The starting design is an 84-residue minibinder of four helices, modelled against a putative effector-binding domain containing protein from Brachyspira. Its second and third helices form most of the interface, lying across largely nonpolar and aromatic surfaces, while the first and fourth add several polar contacts.

Target sequence: MDIEIVEKEDFEVIGKVAEGESEKHSKWVLPLWQEFNKNIKEIINLVKIDENNNLSGIWGIMNDIDETFAPWGERGKYMAGVEVKENSTPPEGWTKWNIKGGKFIKVKCNIENYSKVFTNVVENYAPKNGYIIIGNVMEYYIPNSKDFYLFFNIKGN

Starting binder sequence: LTEADEEMIRELEEEGDEQGASIARQIAETINRNQSLPVKVASLYALYPRKKRNGEGVFVPTEEDEEEIEEDAEEAVAAAEAAQ

Modelled complex:
Amino acid sequence: MDIEIVEKEDFEVIGKVAEGESEKHSKWVLPLWQEFNKNIKEIINLVKIDENNNLSGIWGIMNDIDETFAPWGERGKYMAGVEVKENSTPPEGWTKWNIKGGKFIKVKCNIENYSKVFTNVVENYAPKNGYIIIGNVMEYYIPNSKDFYLFFNIKGN
Amino acid sequence: LTEADEEMIRELEEEGDEQGASIARQIAETINRNQSLPVKVASLYALYPRKKRNGEGVFVPTEEDEEEIEEDAEEAVAAAEAAQ
Repeated sequence: MDIEIVEKEDFEVIGKVAEGESEKHSKWVLPLWQEFNKNIKEIINLVKIDENNNLSGIWGIMNDIDETFAPWGERGKYMAGVEVKENSTPPEGWTKWNIKGGKFIKVKCNIENYSKVFTNVVENYAPKNGYIIIGNVMEYYIPNSKDFYLFFNIKGN
Repeated sequence: LTEADEEMIRELEEEGDEQGASIARQIAETINRNQSLPVKVASLYALYPRKKRNGEGVFVPTEEDEEEIEEDAEEAVAAAEAAQ
């Protein structure tokens, strides 16, 4: 399992946000990604890129209704978004979330193993190493890849 | 890529925004390549707190849970494709 502990600085994402019943997420999460993609030209100049002209991040971010980056309850929020240049202002129809930095369990997944990887992190890896997972889970989609990362926020020392 | 994706990329190229066109292409290709993943990950994420609230102790998706996740994701993708 490709897993590491990373420390991230605060970063900013702009995206499309939807809210819905957690049990019916299939009805509002995937259409959100389609809406995001369809309208990406509207924020293309805000997208943060690295030294190699690659996107800094395509993020799927789960949030509670009050946007405290807590787990979903019966209802939740989700952002389909991209990492943006510092202090970018979202145009009308777009939302910006400021993601607090800290320590994360970063694990590489794919469509074949995501369930087992998720389960192993929350039930085995984190408890075995004394990591306390706090808050939400974030998805990082690697550009032009079928691999992605899950980021689990953990309590810092 | 869809025809809409390619038209947007072409518009950016015609405007002289080669960097923007490259970014738009990367996003579209990544989303298309991973289309069902956001739904499947969200399914686990929704399932996990429900199993904990029901006192199941250890989170272990059953084969039935995983089949439902797969079917729900396939339905969601099909619906999204029909709407394009």

All structures here are predictions, and each outcome is computed from the modelled interface rather than measured.

## Variant 1: positions 50 and 57

The binder receives asparagine in place of Arg50, which forms a salt bridge with target Glu23, and histidine in place of Gly57, which grazes target Glu123. The variant scores level with the starting design and is not kept. Asn50 finds no steady partner and His57 only brushes target Pro71, so the salt bridge appears dispensable.

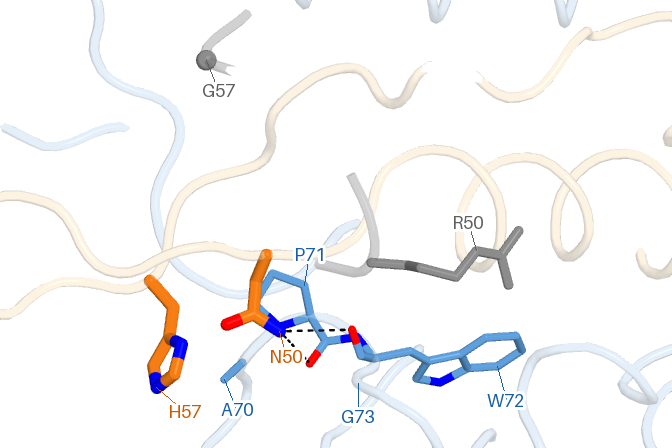
Asn50 and His57 near target Pro71 and Trp72, with the old binder overlaid on the new pose (old side chains gray, new ones orange, target residues blue). Here and below, any dashes link polar atoms that lie close in one sampled model; the text goes by what most predictions agree on, which may be fewer bonds.

## Variant 2: positions 30 and 42

Isoleucine goes in place of Thr30, which touches target Ile58, Tyr141 and Pro143, and methionine in place of Ala42, which touches target His25 and Trp72. The score is essentially unchanged, and the starting design stays. Met42 additionally reaches target Met62 and Tyr78, while Ile30 loses threonine's hydrogen bond to the target Asn144 backbone; the effects may cancel.

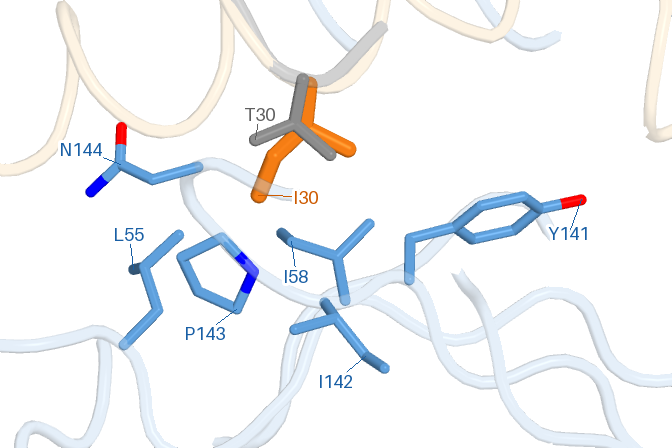
Isoleucine in place of Thr30, with target Ile58, Tyr141, Pro143 and Asn144.

## Variant 3: positions 8 and 37

This variant has alanine in place of Met8, which lies against target Lys38, Ile40 and Lys41, and methionine in place of Leu37, which contacts target Ile111, Tyr141 and Phe148. It roughly ties with the starting design and is set aside. Ala8 scarcely reaches the target, and Met37 trades target Tyr141 for Tyr114. The packing of Met8 may contribute little.

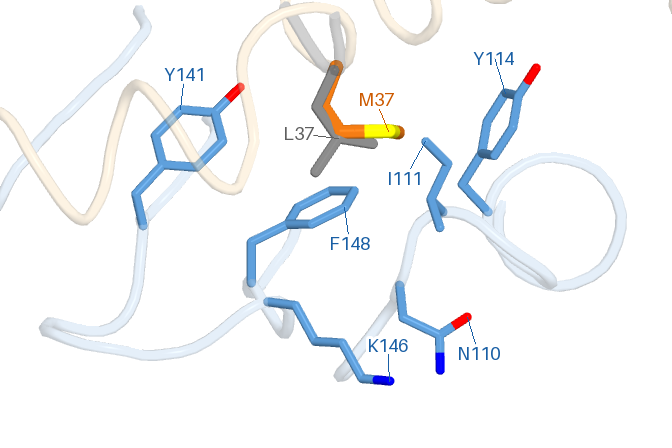
Methionine in place of Leu37, with target Ile111, Tyr114, Tyr141 and Phe148.

## Variant 4: positions 11 and 27

The mutations are methionine in place of Glu11, a salt-bridge partner of target Lys41, and valine in place of Ile27, which sits among target Phe36, Ile40, Leu55, Ile58 and Val82. The score hardly moves, and neither is retained. Met11 only skims target Lys41, and Val27 keeps target Phe36 alone. The contacts do not explain why these losses are tolerated.

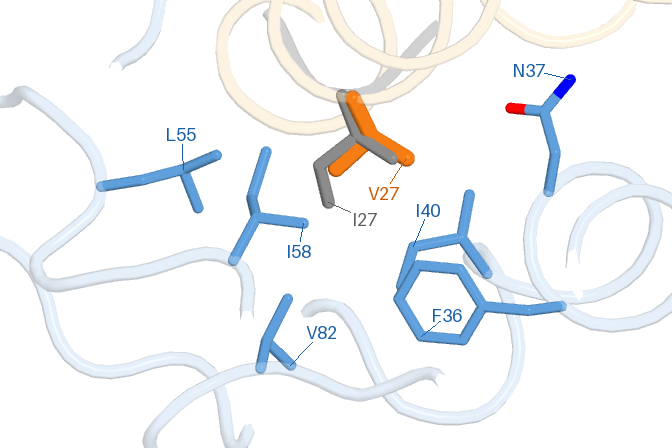
Valine in place of Ile27, with target Phe36, Ile40, Leu55 and Ile58.

## Variant 5: positions 34 and 42

Aspartate in place of Asn34 accompanies tyrosine in place of Ala42. The loop asparagine touches target Tyr141 and hydrogen-bonds to the target Ser145 backbone; the alanine faces target His25 and Trp72. The pair scores below the starting design and is dropped. The pose shifts, with Tyr42 against target Tyr114 and Asp34 nearly out of contact. Tyrosine may be too bulky for the original site, though the new charge could also be responsible.

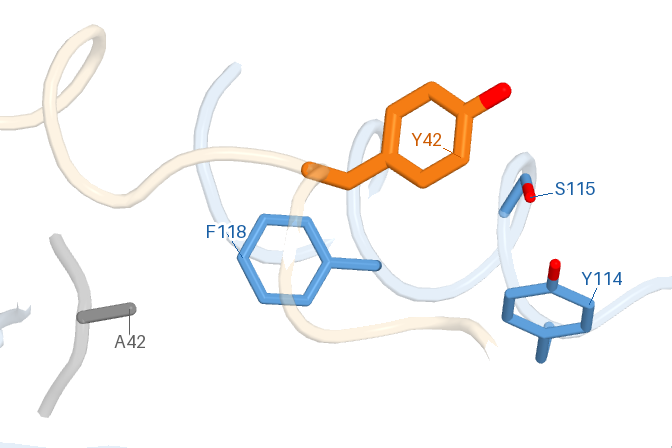
Tyrosine in place of Ala42, with target Tyr114, Ser115 and Phe118 and the old binder overlaid on the new pose.

## Variant 6: positions 8 and 46

Arginine goes in place of Met8, beside target Lys38, Ile40 and Lys41, and asparagine in place of Ala46, beside target Ser22 and Trp72. Scoring above the starting design, this becomes the best design so far. Arg8 hydrogen-bonds to the backbone of target Asn37 and Lys38, and Asn46 to that of target Ser22. Both offer donors that the old side chains lack, and either could account for the gain.

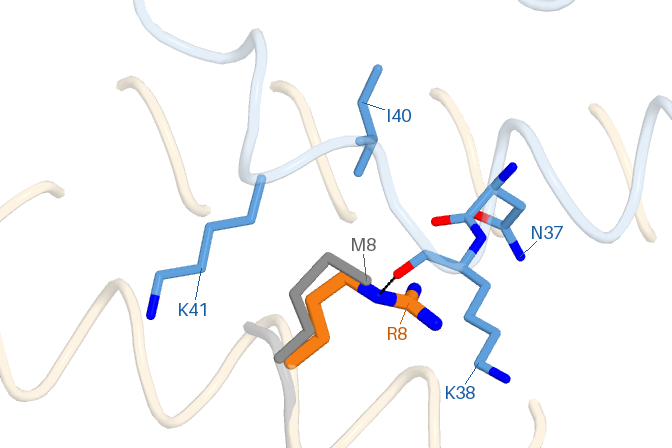
Arginine in place of Met8, with target Asn37, Lys38, Ile40 and Lys41.

## Variant 7: positions 8 and 42

Methionine returns in place of Arg8, which bonds to target Asn37 and Lys38, with proline in place of Ala42, next to target His25 and Trp72. The result falls far below the best design so far and is discarded. Met8 rests on target Ile40 and Lys41, Pro42 has no stable contact, and the binder shifts. Proline, lacking an amide hydrogen, plausibly disturbs the third helix, although the arginine's bonds are lost too.

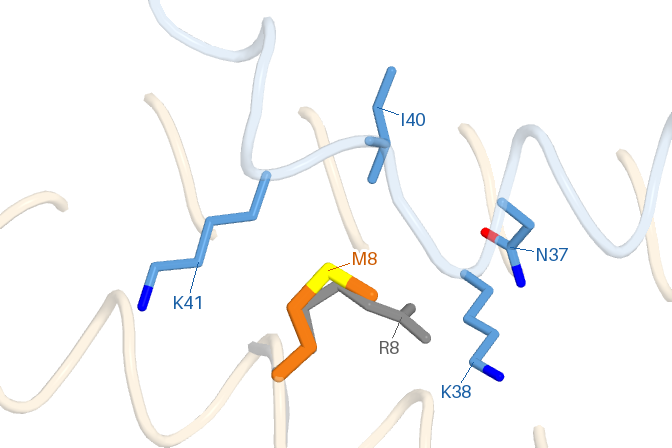
Methionine in place of Arg8, with target Asn37, Lys38, Ile40 and Lys41.

## Variant 8: positions 31 and 45

Valine stands in place of Ile31, which contacts target Trp33, Phe36 and Asn37, and phenylalanine in place of Tyr45, which lies on target Met62 and Val137 and hydrogen-bonds to target Asn136. The variant scores on a par with the best design so far and is not adopted. Val31 loses target Phe36; Phe45 loses the hydrogen bond but keeps most of the packing, suggesting that the hydroxyl is not essential.

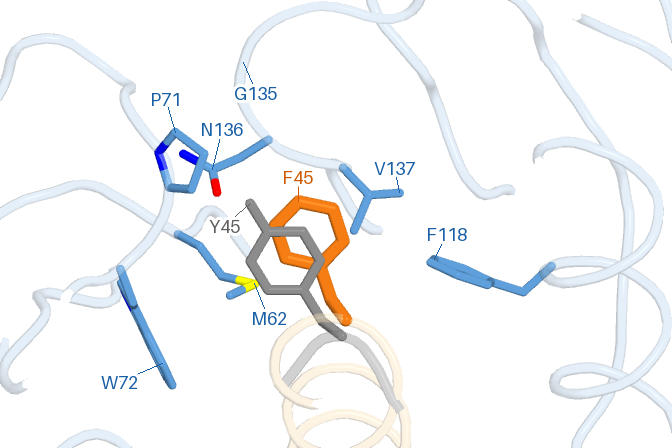
Phenylalanine in place of Tyr45, with target Met62, Phe118, Asn136 and Val137.

## Variant 9: positions 37 and 44

Phenylalanine is put in place of both Leu37, which touches target Ile111, Tyr141 and Phe148, and Leu44, which touches target Tyr114, Ser115 and Phe118. This scores below the best design so far, so the leucines remain. Phe37 adds target Tyr114, but Phe44 and binder Phe59 both lose target Phe118. The larger rings may disrupt neighbouring packing.

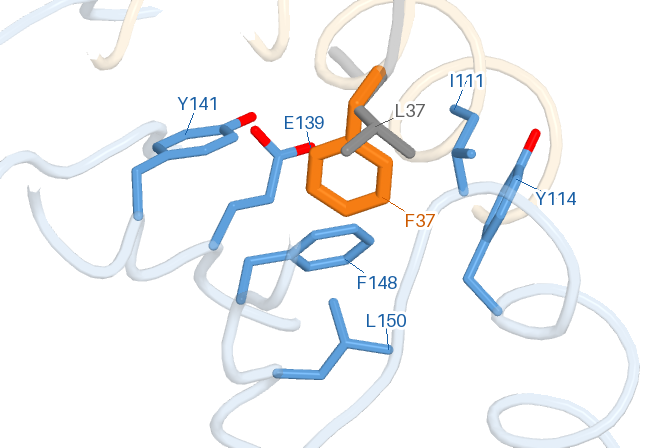
Phenylalanine in place of Leu37, with target Ile111, Tyr114, Tyr141 and Phe148.

## Variant 10: positions 31 and 42

The binder takes phenylalanine in place of Ile31, against target Trp33, Phe36 and Asn37, and valine in place of Ala42, against target His25 and Trp72. The score rises above that of the best design so far, and both mutations are carried forward. Phe31 spans target Leu30, Trp33, Gln34 and Asn37, while Val42 adds target Met62 and Tyr78. Fuller nonpolar packing is a likely reason, though Met42 reaches the same residues as Val42 without a gain in variant 2.

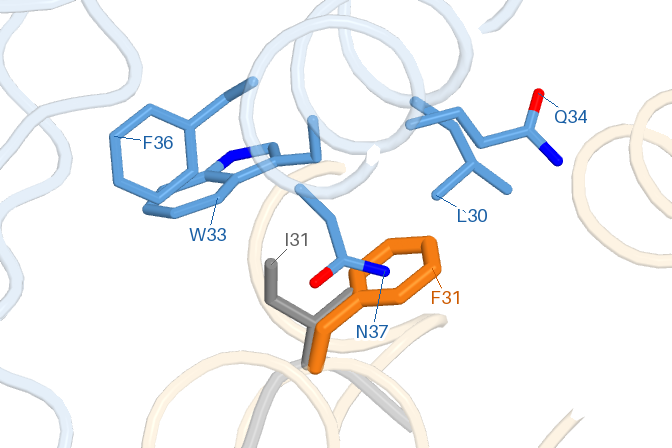
Phenylalanine in place of Ile31, with target Leu30, Trp33, Gln34 and Asn37.

## Variant 11: positions 41 and 72

Isoleucine goes in place of Val41, which meets target Glu139, Phe148 and Leu150, and glutamate in place of Asp72, which hydrogen-bonds to target Ser26. No clear difference in score results, and neither is kept. Ile41 adds target Tyr114 and Glu72 preserves the bond, so both positions seem to accommodate an extra carbon.

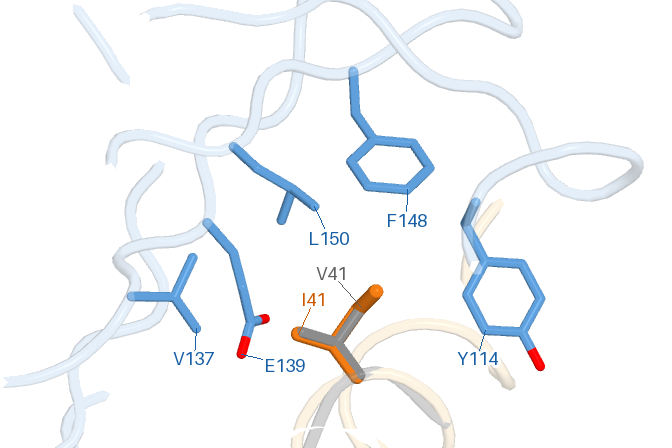
Isoleucine in place of Val41, with target Tyr114, Glu139, Phe148 and Leu150.

## Variant 12: positions 39 and 43

Tyrosine in place of Val39 is paired with glutamine in place of Ser43. The valine touches target Ser26, and both old residues hydrogen-bond to target His25 through their backbones, the serine also through its hydroxyl. The variant scores far below the best design so far and is dropped. Both new residues touch target His25, and Tyr39 reaches target Leu30, but those hydrogen bonds vanish. The longer side chains probably prevent the close approach that the bonds require.

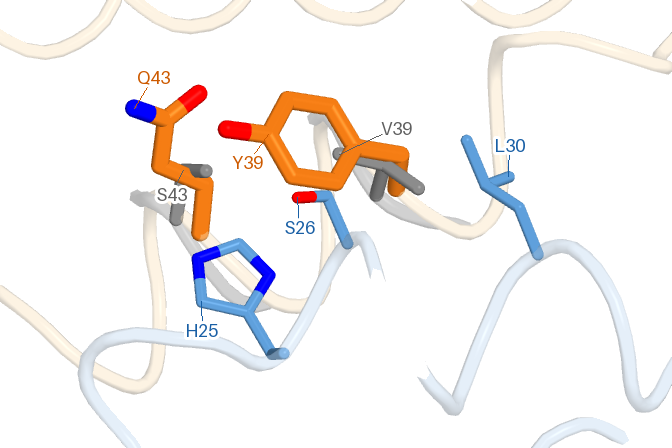
Tyrosine in place of Val39 and glutamine in place of Ser43, with target His25, Ser26 and Leu30.

## Variant 13: positions 49 and 66

Arginine is introduced in place of Pro49, which has no consistent target contact, and leucine in place of Glu66, which hydrogen-bonds to target Ser115. Together they score far above the best design so far, and both are retained. Arg49 lies on target Pro71 and bonds to the target Trp72 backbone, whereas Leu66 makes only glancing contact. The new bond and the removal of a helical proline are plausible causes, but neither mutation is tested alone.

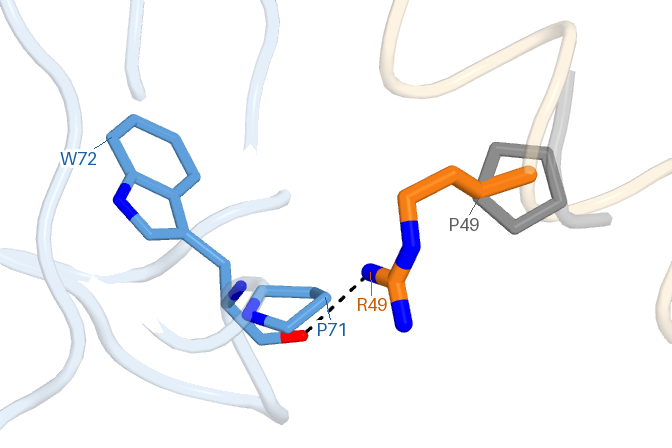
Arginine in place of Pro49, with target Pro71 and Trp72.

## Variant 14: positions 12 and 45

Here tyrosine is in place of Leu12, which touches target Lys41 and Ile44, and asparagine in place of Tyr45, which covers target Met62, Phe118 and Val137 and bonds to target Gly135 and Asn136. The score drops below that of the best design so far, which stands. Tyr12 keeps the same neighbours, but both salt bridges to target Lys41 disappear, and Asn45 loses the bond to target Gly135. Crowding at the first site or loss of the ring at the second could explain this.

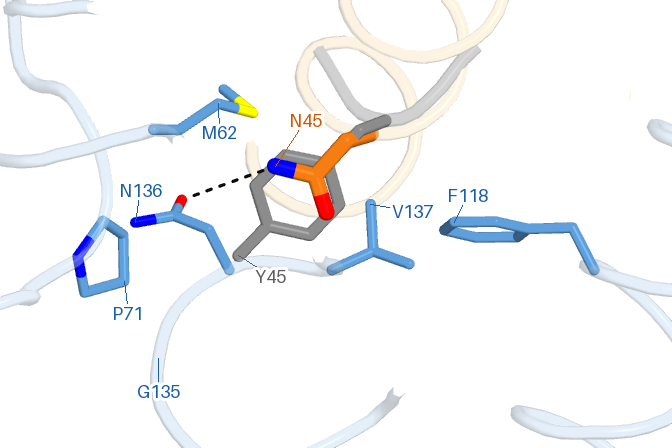
Asparagine in place of Tyr45, with target Met62, Phe118, Gly135 and Asn136.

## Variant 15: positions 37 and 40

Isoleucine goes in place of Leu37, among target Ile111, Tyr141 and Phe148, and leucine in place of Lys40, against target Tyr114. The variant about matches the best design so far and is set aside. Ile37 keeps the same partners, and Leu40 adds target Ile111, apparently without net benefit.

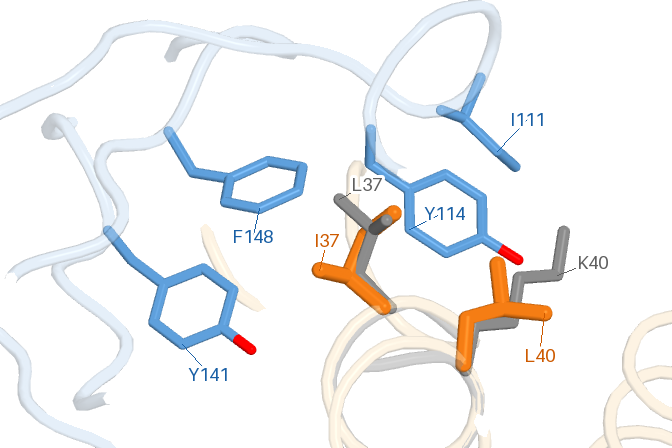
Isoleucine in place of Leu37 and leucine in place of Lys40, with target Ile111, Tyr114, Tyr141 and Phe148.

## Variant 16: positions 37 and 72

Isoleucine in place of Leu37, at that same nonpolar patch, now comes with glutamate in place of Asp72, the partner of target Ser26. Again the score is level, and neither is adopted. Both new residues preserve the old contacts, consistent with conservative mutations.

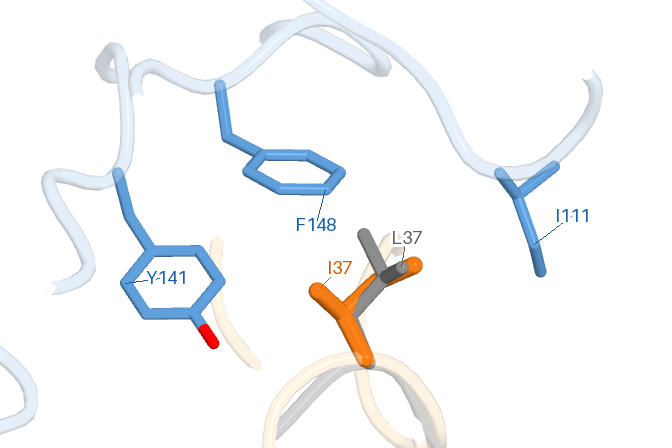
Isoleucine in place of Leu37, with target Ile111, Tyr141 and Phe148.

## The final design

Variant 13 is the best overall. It carries Arg8, Phe31, Val42, Asn46, Arg49 and Leu66, scores far above the starting design, and has a confidently predicted interface.

Final binder sequence: LTEADEERIRELEEEGDEQGASIARQIAETFNRNQSLPVKVVSLYNLYRRKKRNGEGVFVPTEEDLEEIEEDAEEAVAAAEAAQ

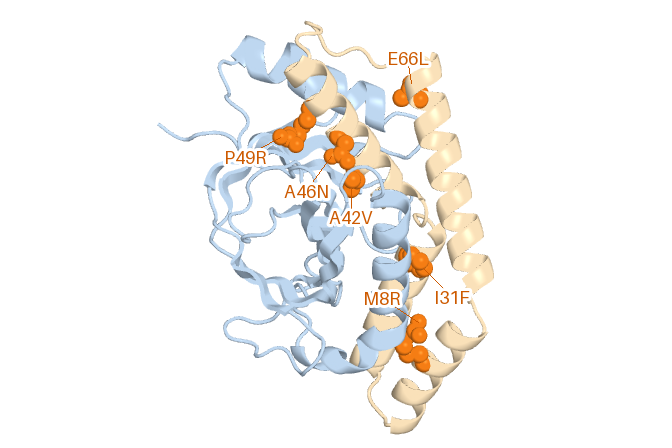
The final complex, with the target pale blue, the binder pale orange and side chains that differ from the start as orange spheres.

## What the target favors

The predictions favor a nonpolar centre on the binder's middle helices. Ile23 and Ile27 meet target Leu55, and Phe31 lies over target Trp33. Medium-sized aliphatic residues at binder positions 37, 41, 42 and 44 face the target's aromatic rings, and an aromatic residue at 45 covers target Met62 and Val137.

Around this centre, the higher-scoring designs place hydrogen-bond donors at binder positions 8, 46 and 49, reaching target Asn37, Ser22 and Trp72 respectively. They also keep compact residues at 39 and 43, where the binder bonds to target His25.

Because mutations come in pairs, individual assignments remain inferences. With that limit, the predictions argue against proline at binder positions 42 and 49, bulky residues at 39 and 43, tyrosine at 42, phenylalanine at both 37 and 44, and a small polar residue at 45.